Designing a minibinder against an archaeal acylphosphatase

Target, the acylphosphatase of a Candidatus Woesearchaeota archaeon: MHGLWSKAQCKDADMIALSIIIKGRVQGVHYRRFAKQLADRLGLKGWIRNLENGDVEVLVQGARYKLEIFSEGLRKGPPNSRIDSIEIKKVKEDDFSGFSIIEQT

Starting binder, 74 residues: QDRIVEVTFRFLFRDEDGDGVASRREREFTIRARRSQLRREFREMMRIAREFFGGDYRAAERSFRESLRAVEAQ

The site was a helical face of the target, mixing nonpolar side chains with charged ones. The binder's first helix laid Met45, Ile48, Phe52 and Phe53 across target residues including Phe34, Leu38, Leu42, Tyr65 and Ile69, while its second strand added Arg27, Phe29 and Ile31. All structures and binding effects here were computed from a prediction model's assessment of the interface, and none was measured. Each mutant was built on the baseline, the best design up to that point.

Ile48→Ser gave a weaker predicted binder than the starting design. Isoleucine on the first helix had rested against target Arg41 and Leu42, whereas the serine mutant could not be placed reliably. A small polar group probably offered too little nonpolar surface.

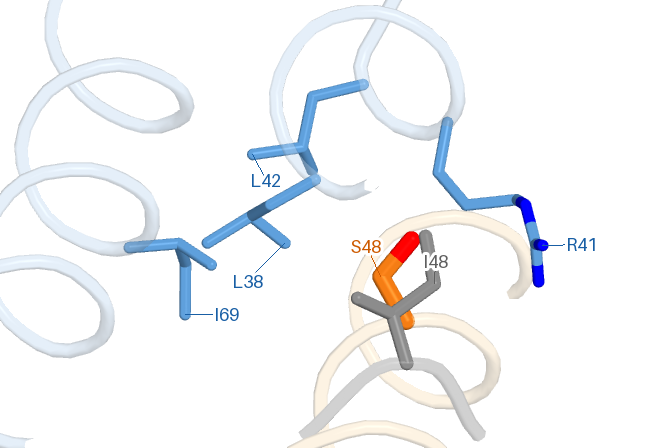
Ile48→Ser near target Leu38, Arg41, Leu42 and Ile69, with the old side chain gray, the new one orange and target residues blue. Only one of the repeated predictions is pictured each time, with dashes for its possible hydrogen bonds; some don't hold up in repeat predictions, and the text doesn't count them.

Carrying Arg27→Val and Ile31→Val on the second strand, the binder formed a weaker modelled interaction. Val31 kept isoleucine's contact with target Tyr65, but Val27 gave up a salt bridge to target Glu72 and only grazed Glu68. The lost charge pair was the likelier cause, though neither mutation was tested alone.

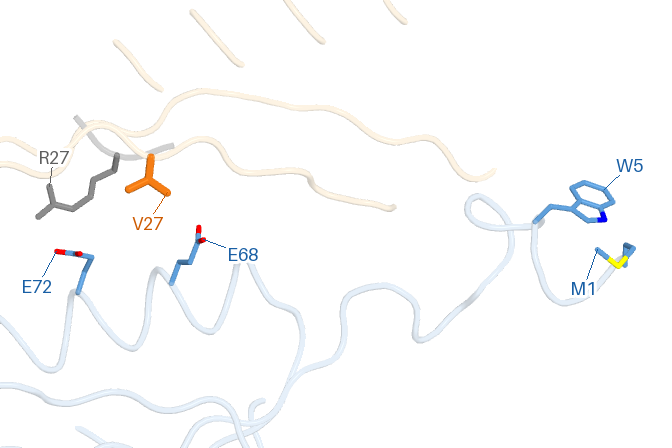
Arg27→Val with target Met1, Trp5, Glu68 and Glu72.

With Glu26→Val, Phe29→Arg and Ser67→Ala installed, the binder was expected to be inferior. Only position 29 touched the target steadily, exchanging contact with Glu68 and Ile69 for a salt bridge to Glu68. The binder shifted and its Phe52 backbone hydrogen-bonded to target Lys76, but these polar gains apparently could not replace nonpolar contact.

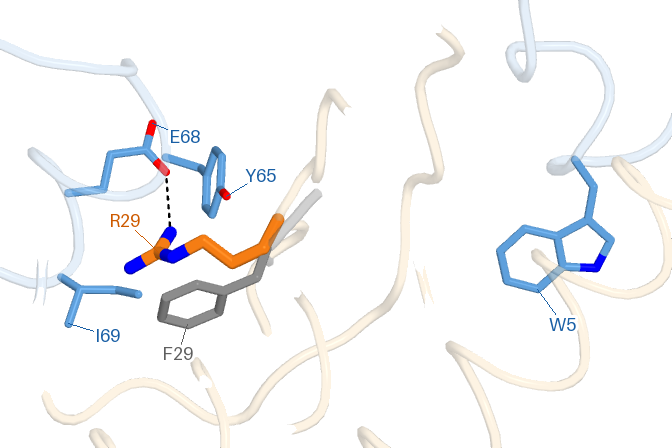
Phe29→Arg with target Trp5, Tyr65, Glu68 and Ile69.

Phe29→Lys, Thr30→Tyr and Phe53→Tyr yielded a binder predicted to grip far less firmly, and its placement was uncertain. Binder Thr30 had merely brushed target Tyr65, but both phenylalanines had lain against target Ile69. Adding a charge and a hydroxyl there may have been costly, although the blame could not be divided.

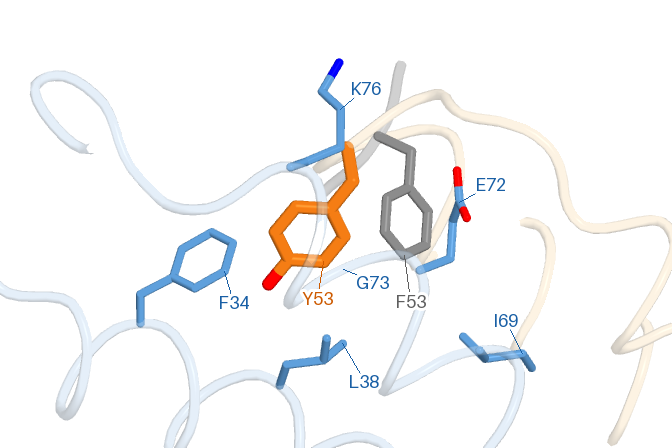
Phe53→Tyr with target Phe34, Leu38, Ile69, Glu72, Gly73 and Lys76.

The Arg47→Ser mutant was a stronger predicted binder and became the baseline. Arginine on the first helix had held its positive charge close to target Arg41. Serine hydrogen-bonded to that residue instead, presumably turning repulsion into attraction.

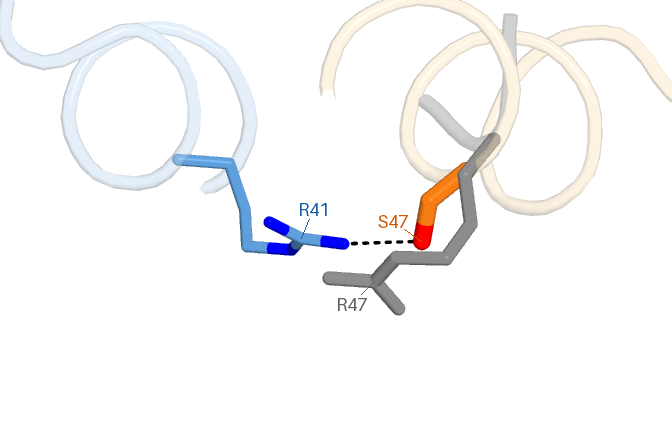
Arg47→Ser with target Arg41.

Carrying Phe13→Lys and Ile48→Lys, the binder formed a much weaker computed interaction, with no dependable pose. Phe13, on the first strand, had leaned on target Glu72, and Ile48 on target Arg41 and Leu42. Lysine at 48 would bring a positive charge back beside Arg41, a plausible contributor to the loss.

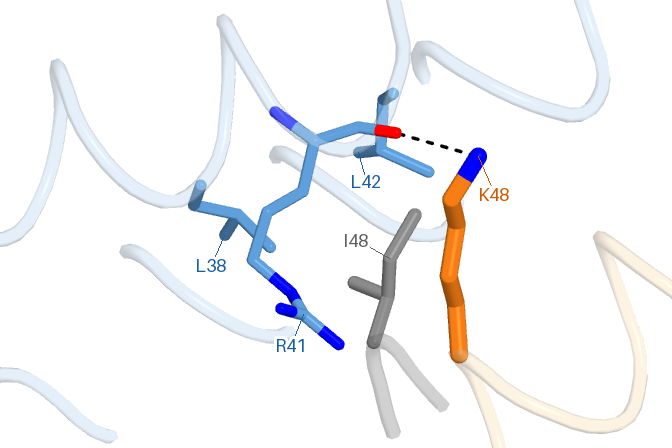
Ile48→Lys with target Leu38, Arg41 and Leu42.

With Phe13→Leu, Asp17→Asn and Phe29→Ile installed, the binder was predicted to be superior, and all three were carried forward. Leu13 still met target Glu72, position 17 remained without steady contact, and Ile29 touched target Glu68 but not Ile69. Binder Phe11 now reached Ile69, so the smaller side chains may have let the strands settle differently.

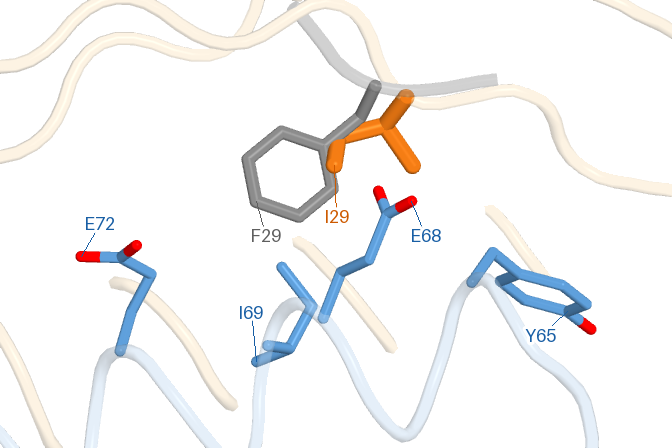
Phe29→Ile with target Tyr65, Glu68, Ile69 and Glu72.

Met45→Phe yielded a binder expected to hold the target far less firmly. Methionine on the first helix had spanned target Tyr65 and Ile69. Phenylalanine kept only Ile69, and binder Ile29 lost target Glu68, suggesting that a rigid ring fitted this space poorly.

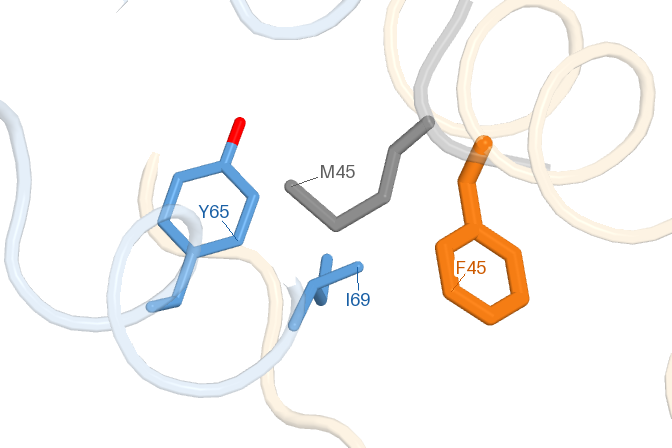
Met45→Phe with target Tyr65 and Ile69.

The Arg32→Lys mutant was about as effective as the baseline in the prediction and was not kept. Contact from this second-strand position moved from target Ala13 to Asp14. Either long, positive side chain seemed acceptable.

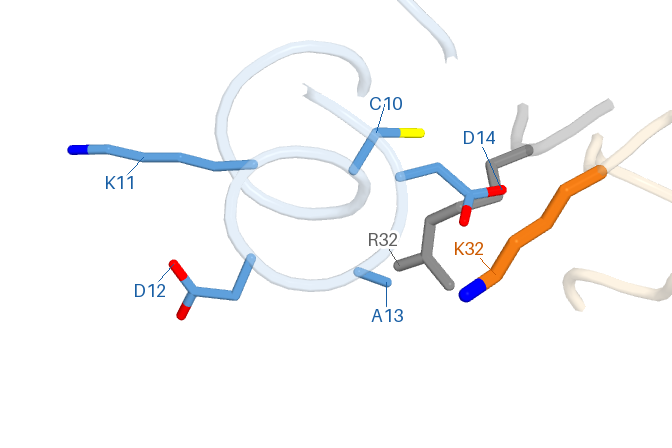
Arg32→Lys with target Cys10, Lys11, Asp12, Ala13 and Asp14.

Carrying Glu16→Arg, Arg27→Gln and Ile48→Leu, the binder formed a far weaker modelled interaction. Leu48 added target Leu38 to its neighbors, but position 16 lost a glancing contact with target Lys76. The pose shifted, both Arg25 and position 27 lost salt bridges to target Glu72, and binder Ile29 and Phe53 shed contacts. The broken charge pairs probably mattered, so leucine itself could not be judged.

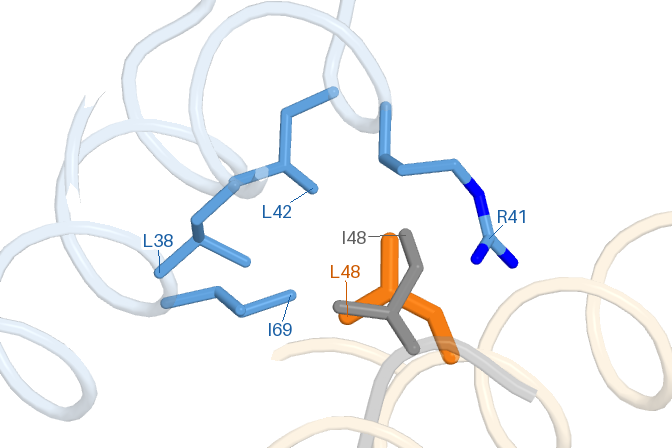
Ile48→Leu with target Leu38, Arg41, Leu42 and Ile69.

With Arg3→Lys and Thr30→Ile installed, the binder was expected to be markedly inferior, and no trustworthy pose emerged. Arg3, in a loop, had made no steady target contact, and Thr30 had only skimmed target Tyr65. The contacts did not explain this result.

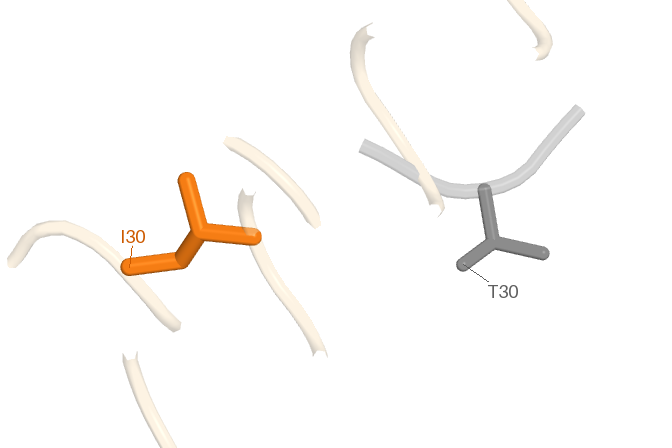
Thr30→Ile laid onto the earlier design's pose, with no target residue close enough to draw.

Ile48→Val yielded a binder predicted to grip about as firmly, and the baseline stood. Valine preserved the contacts with target Arg41 and Leu42, although binder Phe53 lost target Ile69. Unlike serine, a slightly shorter nonpolar branch apparently sufficed.

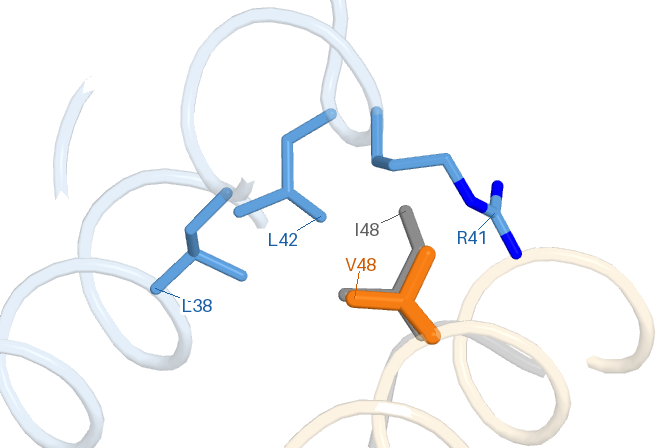
Ile48→Val with target Leu38, Arg41 and Leu42.

The mutant combining Arg25→Tyr and Met45→Tyr was a far weaker predicted binder. Position 25, on the second strand, escaped the like charge of target Arg75 but forfeited its salt bridge to Glu72. Tyr45 kept target Ile69 and lost Tyr65, as phenylalanine had, again suggesting a poor fit for rings. Binder Phe11 and Ile29 also lost contacts, while the Phe52 backbone gained a hydrogen bond to target Lys76.

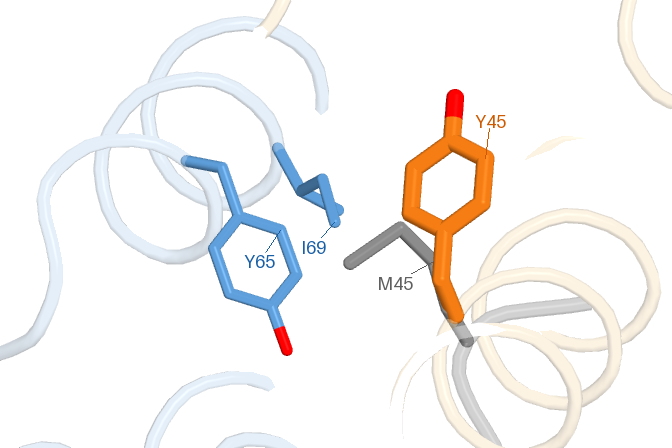
Met45→Tyr with target Tyr65 and Ile69.

Carrying Ile29→Met, the binder formed a weaker computed interaction. Isoleucine had touched target Glu68, whereas methionine found no steady partner. The pose changed, bringing binder Arg3 and Ile4 onto the site while Phe11, Leu13 and Arg25 lost contacts. Branched isoleucine, which suits strands, may have held the arrangement better than a flexible chain.

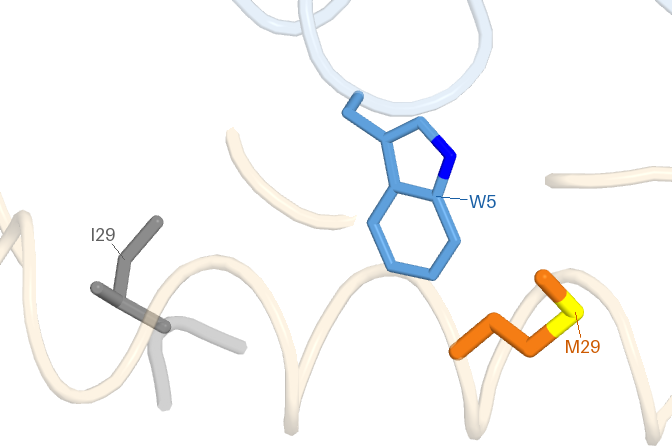
Ile29→Met with target Trp5, showing the old binder laid onto the new pose.

With Glu44→Leu and Met45→Ile installed on the first helix, the binder was predicted to be superior and became the baseline. Glu44 had by then lost its original salt bridge to target Arg41, and leucine lightly touched target Arg41 and Lys66. Ile45 retained both target Tyr65 and Ile69, while binder Ile29 gained Ile69 and Phe53 lost it. A better nonpolar fit was plausible, but neither mutation could be credited alone.

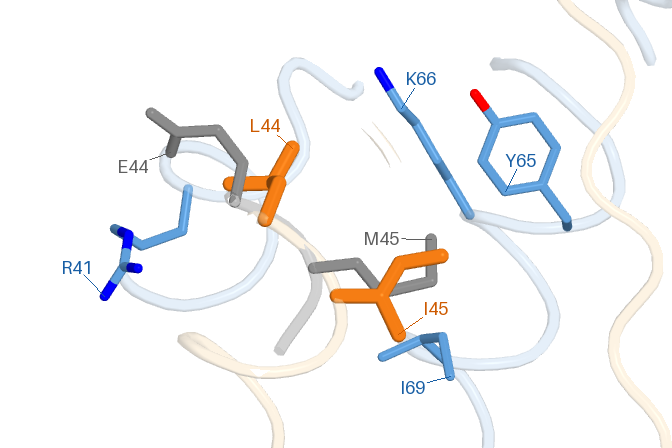
Met45→Ile and Glu44→Leu with target Arg41, Tyr65, Lys66 and Ile69.

Arg25→Leu, Glu28→Gly and Thr30→Val yielded a binder expected to grip less firmly. Positions 28 and 30 kept their faint contacts, but Leu25 lost the salt bridge to target Glu72. Binder Phe11 and Ile29 also left target Ile69, and Arg27 no longer lay against Glu72. Both the missing charge and a strand loosened by glycine could have contributed.

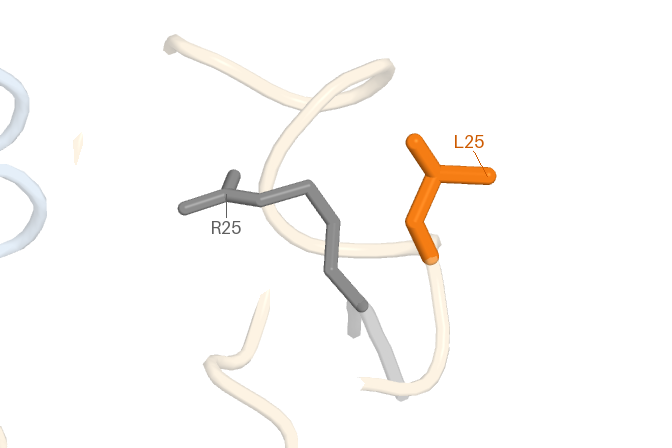
Arg25→Leu, showing the old binder laid onto the new pose, with no target residue close enough to draw.

The Phe11→Leu mutant was a stronger predicted binder and was kept. Phenylalanine on the first strand had pressed against target Ile69, which leucine scarcely reached. Reduced contact did not explain the gain, though removing bulk may have eased crowding.

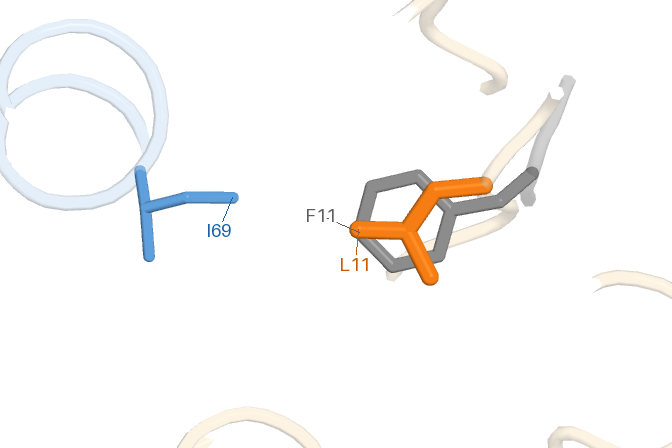
Phe11→Leu with target Ile69.

That mutant was the best design overall, with a confidently modelled interface and far better predicted binding than the start. It carried Phe11→Leu, Phe13→Leu, Asp17→Asn, Phe29→Ile, Glu44→Leu, Met45→Ile and Arg47→Ser.

Final binder: QDRIVEVTFRLLLRDENGDGVASRREREITIRARRSQLRREFRLIMSIAREFFGGDYRAAERSFRESLRAVEAQ

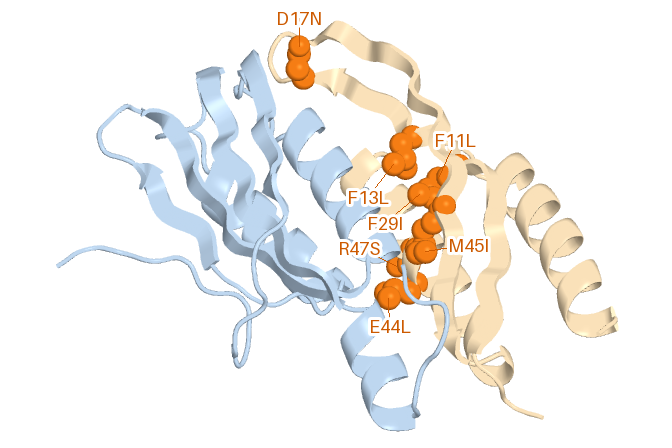
The final complex, with the target pale blue, the binder pale orange and side chains that differ from the start as orange spheres.

For this target, the predictions favored branched nonpolar side chains at the center: isoleucine at binder positions 29, 31 and 45 over target Tyr65 and Ile69, isoleucine or valine at 48 against target Leu42, and leucine at 11 and 13. Binder Phe52 covered target Phe34, Gln37, Leu38 and Arg41, and Phe53 covered Glu72, Gly73 and Lys76, though neither was varied alone.

Around that center, the models favored complementary polar groups. Binder Arg27 paired with target Glu72, Ser47 and Glu51 with target Arg41, Arg32 with target Asp14, and Glu41 with target Tyr65 and Lys66. Every mutant lacking Arg25 or Arg27 fared worse, always alongside other mutations, although Arg25 had no salt bridge in the final model. The predictions argued against a positive charge beside target Arg41, an aromatic ring at binder position 45, a small polar residue at 48, and long flexible or charged side chains at 29.